# Reshaping a minibinder, change by change

Our target is a Bacteroidota protein of the polyketide cyclase / dehydrase and lipid transport family.

Here is its sequence: MENENNVVFTKIEIQATPEQVWNVLTDWNMLKEWSSSFIGISVSKPVKGEKFVSYFKNPLSSGNIALEHICTEYEEGVKFGWSGDIIGKIKDHHVYSLEPTPSGTTLFKQEDGLHGPHSKFFNFLAEHKMTAMYKRFNKELKIRVESIYLKY

And here is the starting binder: DPDLREMRRLRRRIMRLGRRALRRMLQDESDLFTPEEWRILGLALDAFQEFDRVAARYEARTGIRIPR

The predicted pose of the binder on its target:
């Protein structure tokens, strides 16, 4: 699945190898210890083409939000993506990807967007909020990974 | 033409709902959309669906295409 319709793109450099970043990112049971938003998934390992549930902290209550997705990409150490129903016939396609840098660190990237009827309107409305949410996740992941692997 | 007038009214409503939602969503206090933001998005979706229905009726009656 191509991401050419996505409208949200974030990136952050993490002072760790792609393998080290991936190990932290995909340690789903520990996710809630460092992430203020994405706190777990319903499976031990996502499988491309199969359904899973993601869990998010609800900032407006003590409960969690459960969102059903289909895994669109899962390549160990490289990328994890999913798609889910958002509103009406509109779906998202969210991808985490890891790119090694020439210095051996990792560029952690996120992309996302809404797709379907009238999605351009809804993308325009949601873009800033989605960007802000994903930048916060990026910083939290960086802090966690570097706390484990970068001792100085 | 009454269908064209209705489509113009719906487009204005959609744009007003969009401005209202955008103002709320530019706040950076919440990790997900708030209940009020969801309500406004839902109203916008309803207005789009009504627009599409009226546009289809106009196209069927006149043969003139309405861009979506």

Every structure and binding outcome we discuss comes from computation, not from measurement.

## Isoleucine 14 to histidine, aspartate 31 to glutamate, alanine 44 to glycine, phenylalanine 48 to leucine

These changes make a far poorer predicted binder than the starting design, our running best. Originally, the binder's Ile14 on helix 1 joins Ala44 and Phe48 on helix 2 around the target's Phe121, while its loop residue Asp31 forms a salt bridge with the target's Arg136. The candidate cannot be placed reliably on the target. Thinning that hydrophobic cluster may be why, but we cannot separate the changes.

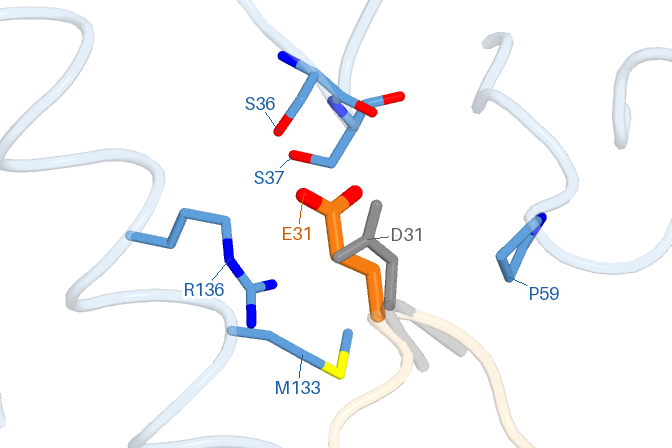
Aspartate 31 to glutamate is overlaid on the earlier pose, old side chain gray and new orange, with target residues including Ser37 and Arg136 in blue. These views use one predicted model apiece and draw its polar contacts as dashes; some don't hold up in repeat predictions, and the text doesn't count them.

## Isoleucine 14 to glutamate, alanine 21 to glycine, serine 30 to aspartate, phenylalanine 48 to tyrosine

This candidate is predicted to bind far more weakly, and it has no trustworthy pose. The binder's Ala21, in helix 1, and Ser30, in the loop, only graze the target to begin with. Plausible costs are a charge where Ile14 meets the target's Phe121, and a glycine that loosens the helix.

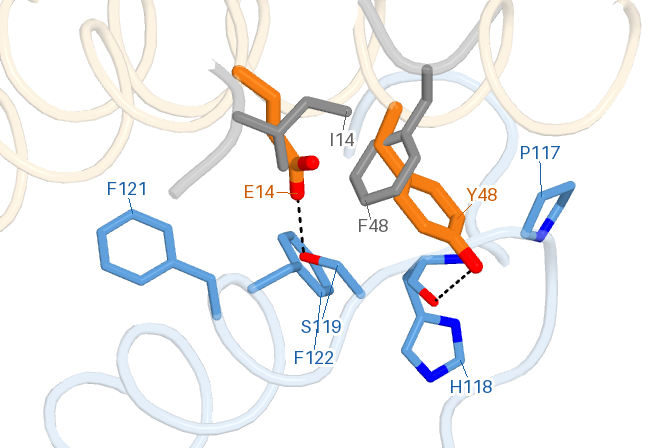
Phenylalanine 48 to tyrosine and isoleucine 14 to glutamate appear with the target's His118, Phe121 and Phe122.

## Glutamate 29 to lysine, serine 30 to alanine

This pair of loop changes is predicted to improve binding. The contacts don't tell us why: binder position 29 makes no lasting contact before or after, and Ala30 merely brushes the target's Lys129, as the serine does. We carry both changes forward in a new running best.

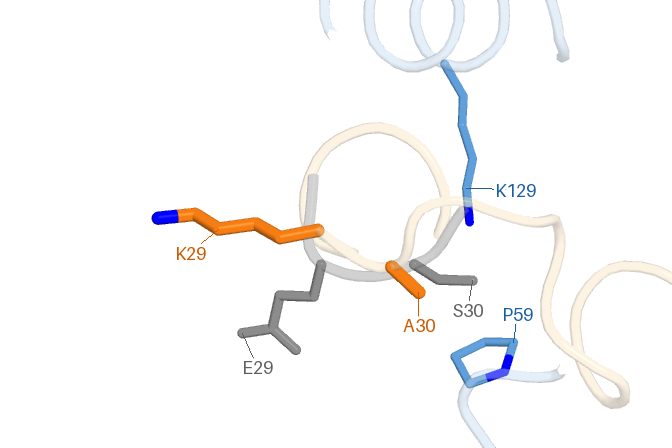
Serine 30 to alanine and glutamate 29 to lysine appear with the target's Pro59 and Lys129.

## Phenylalanine 33 to methionine, glutamate 37 to alanine, leucine 45 to glutamate, phenylalanine 48 to aspartate

By the score, this one is far inferior to the running best. There, the binder's loop residue Phe33 lies against the target's Lys129, and Glu37 on helix 2 pairs with that lysine's charge. Further along, Leu45 and Phe48 cover the target's Phe122. No dependable pose emerges, probably because we remove a salt bridge and present acids to an oily surface.

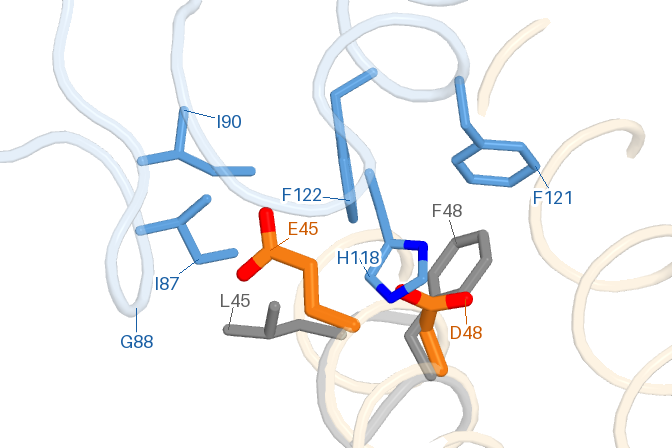
Phenylalanine 48 to aspartate and leucine 45 to glutamate are overlaid on the earlier pose, beside the target's Ile87, Phe121 and Phe122.

## Alanine 30 to aspartate, leucine 41 to tyrosine, phenylalanine 48 to leucine, aspartate 52 to threonine

Together, these are predicted to impair binding severely. In the running best, Leu41 and Phe48 press on the target's Phe122, and Asp52 hydrogen-bonds to the target's His118. Reshaping so much of helix 2 may spoil its fit, though the candidate's placement is too uncertain to check.

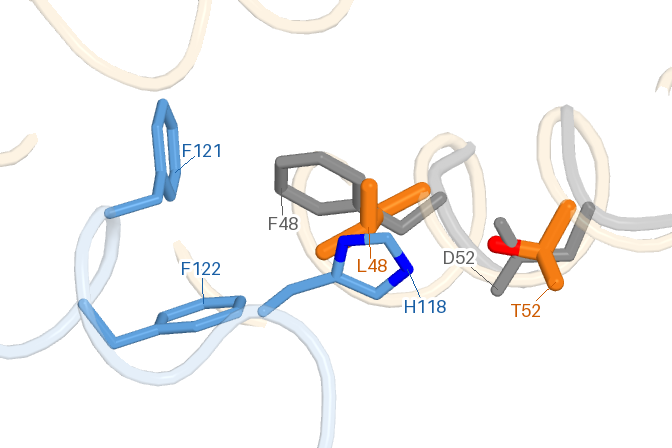
Phenylalanine 48 to leucine and aspartate 52 to threonine are overlaid on the earlier pose, beside the target's His118, Phe121 and Phe122.

## Leucine 32 to phenylalanine, phenylalanine 33 to alanine, alanine 44 to aspartate, leucine 45 to lysine

We get a much poorer predicted binder, without a reliable pose. The binder's Ala44 and Leu45 normally sit against the target's Phe122, where charges would likely pay heavily for shedding water. Meanwhile, the loop loses the ring that rests on the target's Ala126, Lys129 and Met130.

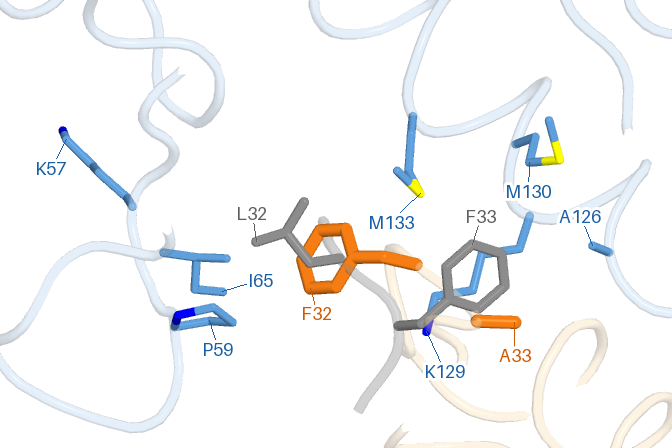
Leucine 32 to phenylalanine and phenylalanine 33 to alanine are overlaid on the earlier pose, beside the target's Ile65, Ala126 and Lys129.

## Leucine 32 to glutamine, phenylalanine 48 to glycine

Here the design is predicted to bind much more weakly, and its position is unresolved. The binder's Leu32, which touches the target's Phe56 and Ile65, turns polar, and Phe48 loses its whole side chain. My reading is that both loop and helix give up a hydrophobic anchor.

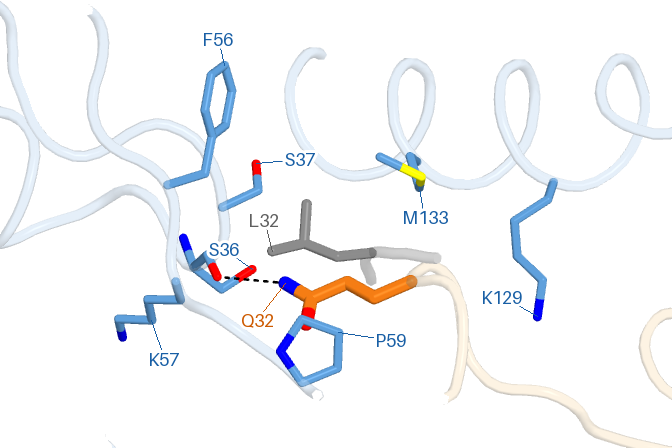
Leucine 32 to glutamine appears with the target's Phe56, Pro59, Lys129 and Met133.

## Glycine 18 to alanine, alanine 21 to isoleucine, alanine 30 to phenylalanine, phenylalanine 48 to leucine

This candidate is inferior by the score. Yet look at what it gains: the binder's Ala18, Ile21 and Phe30 settle against the target's Phe121, Leu125 and Pro59, respectively. Leu48 even keeps the phenylalanine's partners. Perhaps leucine covers those rings less well, or perhaps it matters that the binder's Leu26 leaves the target's His128. The contacts don't decide it.

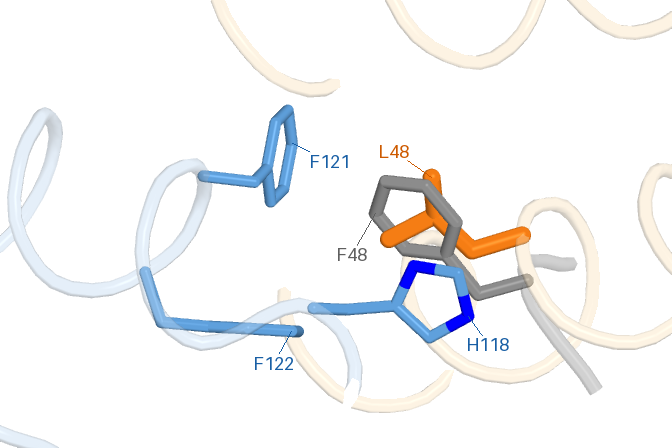
Phenylalanine 48 to leucine appears with the target's His118, Phe121 and Phe122.

## Aspartate 31 to glutamine, glutamate 37 to glutamine

Swapping these acids for amides is predicted to impair binding greatly. The binder's Gln31 still touches the target's Arg136 and finds a hydrogen bond to the target's Ser36, while Gln37 hardly reaches the target's Lys129. Both salt bridges are gone. That suggests the charge itself matters, although we cannot say which bridge counts more.

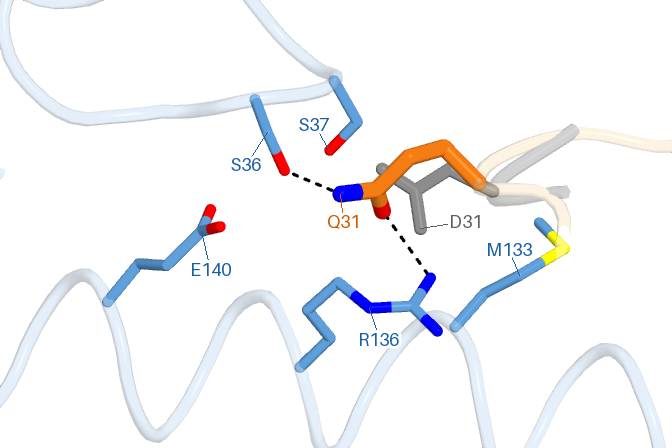
Aspartate 31 to glutamine appears with the target's Ser36 and Arg136.

## Isoleucine 14 to methionine, leucine 32 to tryptophan

The result is a far poorer predicted binder. Its Trp32 keeps the backbone hydrogen bond to the target's Lys129, but trades the target's Phe56 and Ile65 for Pro59 and Met133. On helix 1, Met14 only skims the target's Phe121, and Leu22 slips off the target's Leu125. New contacts elsewhere apparently cannot compensate.

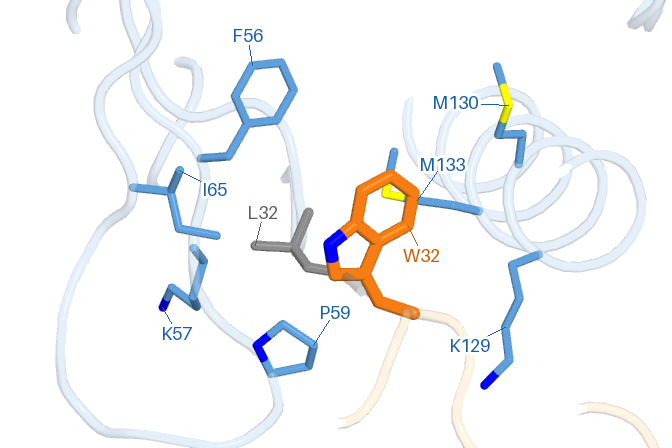
Leucine 32 to tryptophan appears with the target's Phe56, Pro59, Ile65 and Met133.

## Alanine 21 to leucine, glutamate 37 to alanine

This pair comes out far inferior by the score. The binder's Leu21 now rests on the target's Leu125. However, the target's Lys129 loses both its salt bridge to binder position 37 and its hydrogen bond to the backbone of the binder's Leu32. I infer that holding this lysine is worth more than the added packing.

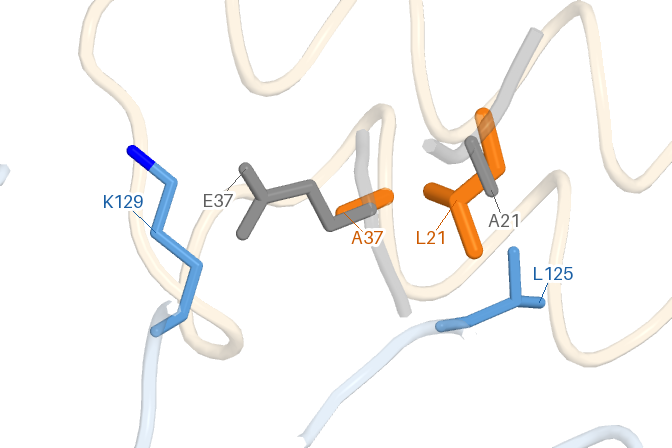
Alanine 21 to leucine and glutamate 37 to alanine appear with the target's Leu125 and Lys129.

## Leucine 26 to proline, leucine 32 to phenylalanine

The candidate is predicted to bind more weakly than the running best. Pro26 drops the contact with the target's His128, though the binder's Gln27 picks it up. Phe32 keeps the target's Phe56 and Ile65 and adds Met133, but loses the backbone hydrogen bond to Lys129. That loss, or proline distorting helix 1, could be responsible.

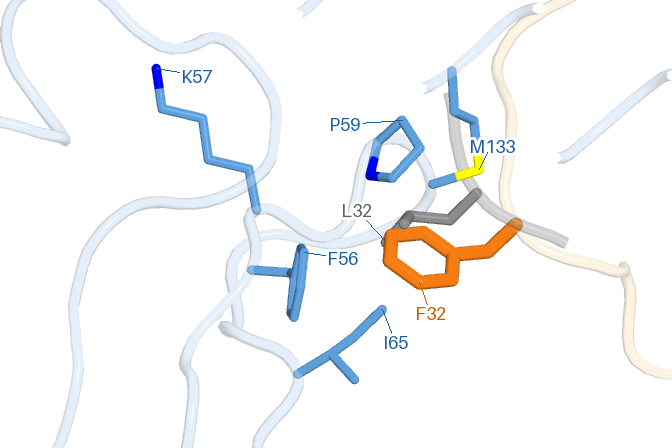
Leucine 32 to phenylalanine appears with the target's Phe56, Ile65 and Met133.

## Glycine 18 to tyrosine, leucine 32 to glutamine, phenylalanine 33 to leucine, tryptophan 38 to serine

These changes are predicted to impair binding sharply, leaving no credible pose. They alter both of the loop's large hydrophobic residues and remove the helix 2 tryptophan that leans on the target's Ile86. Tyrosine may also crowd the target's Phe121 and Leu125, which the binder's Gly18 already approaches.

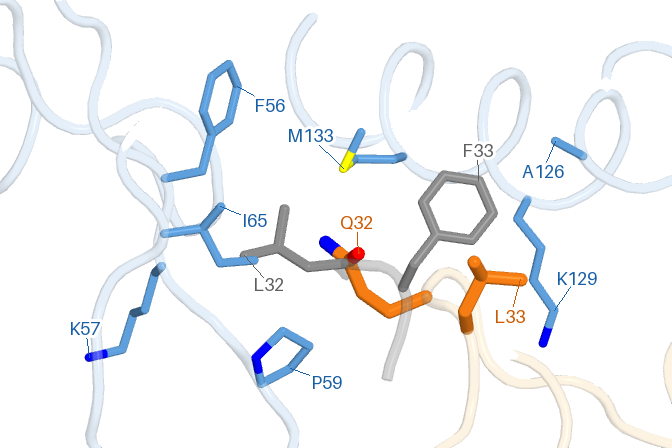
Leucine 32 to glutamine and phenylalanine 33 to leucine appear with the target's Phe56, Ile65, Ala126 and Lys129.

## Isoleucine 14 to valine, phenylalanine 33 to leucine, leucine 41 to alanine, phenylalanine 48 to tyrosine

Now we have a much poorer predicted binder, and it sits differently. Its Val14 moves to the target's Phe124, its Leu33 to the target's Ile87, and its Tyr48 to the target's Lys120, Phe121 and Phe124. Its Ala41 scarcely makes contact. Shrinking several hydrophobic side chains may remove the shape that holds the earlier arrangement.

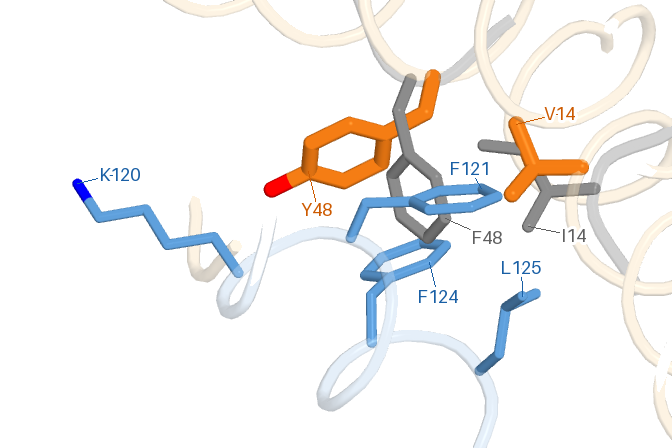
Phenylalanine 48 to tyrosine and isoleucine 14 to valine appear with the target's Lys120, Phe121 and Phe124, the old binder overlaid on the new pose.

## Leucine 22 to arginine, methionine 25 to isoleucine, glycine 42 to asparagine, leucine 45 to tyrosine

This candidate is predicted to bind more tightly. On helix 1, the target partners stay the same: Phe124 and Leu125 for Arg22, presumably through its long hydrocarbon stem, and Leu125 and Lys129 for Ile25. On helix 2, Asn42 closes onto the target's Ile87. Tyr45 keeps the target's Ile87 and Phe122, extends to Gly88 and Ile90, and hydrogen-bonds to the backbone of Lys89.

A ring tipped with a hydroxyl seems well suited to a hydrophobic patch edged by backbone, but no change is tested alone. Some packing by the binder's Leu32, Phe33 and Glu37 is lost, while its Ala30 gains a backbone hydrogen bond to the target's Lys129. All four changes enter the running best.

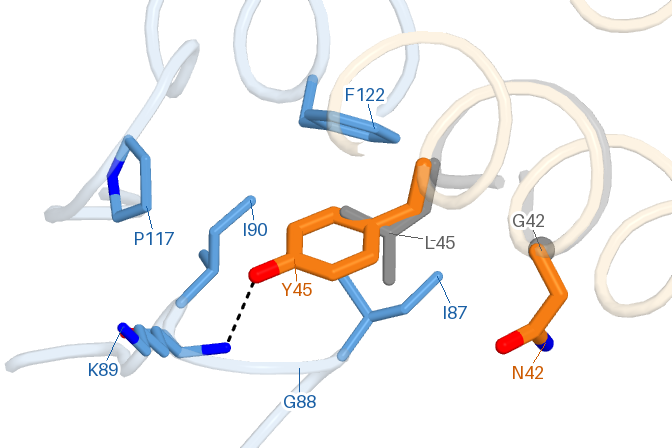
Leucine 45 to tyrosine and glycine 42 to asparagine appear with the target's Ile87, Gly88, Lys89, Ile90 and Phe122.

## Isoleucine 14 to tryptophan, arginine 22 to lysine, aspartate 31 to serine, tyrosine 45 to aspartate

Against the new running best, this is far inferior by the score, and we cannot place it with confidence. Serine cannot supply the salt bridge to the target's Arg136, and aspartate puts a charge where the binder's Tyr45 covers hydrophobic surface. Both probably hurt, and tryptophan may be too bulky beside the target's Phe121.

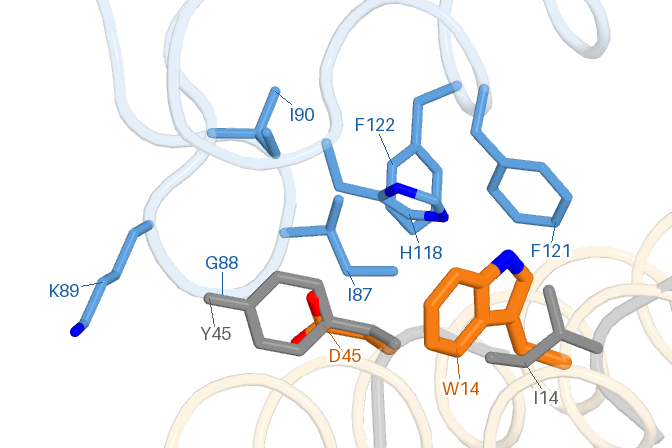
Tyrosine 45 to aspartate and isoleucine 14 to tryptophan appear with the target's Ile87, Ile90, Phe121 and Phe122.

## What this target wants

Our best design overall carries Arg22, Ile25, Lys29, Ala30, Asn42 and Tyr45. It is a far better predicted binder than the start, with a confidently modelled interface.

Here is its sequence: DPDLREMRRLRRRIMRLGRRARRRILQDKADLFTPEEWRILNLAYDAFQEFDRVAARYEARTGIRIPR

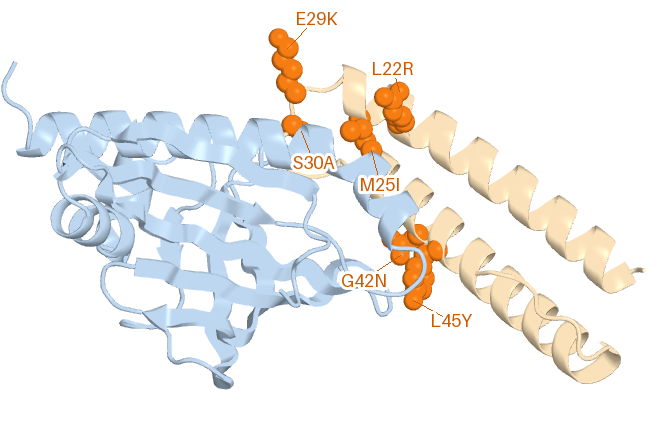
The whole final complex shows the target in pale blue and the binder in pale orange, with side chains that differ from the start as orange spheres.

So what do the predictions favor? Because the changes come in groups, each preference is an inference. First, they favor hydrophobic cover for the target's Phe121, Phe122, Phe124 and Leu125. The binder supplies it with Ile14, Ile25, Leu41, a small Ala44 and an aromatic Phe48, while position 22 accepts arginine. Nearby, the binder's Tyr45 and Asn42 engage the target's stretch from Ile87 to Ile90, and its Asp52 bonds to the target's His118.

Second, they favor acids at binder positions 31 and 37, facing the target's Arg136 and Lys129. Between those acids, the loop does best with Leu32 and Phe33, and with its backbone hydrogen-bonded to that same lysine.

They disfavor neutralizing those acids, putting charges at binder positions 14, 44, 45 or 48, enlarging Leu32, and introducing glycine or proline into the helices. And extra packing does not seem to pay when it costs these anchors.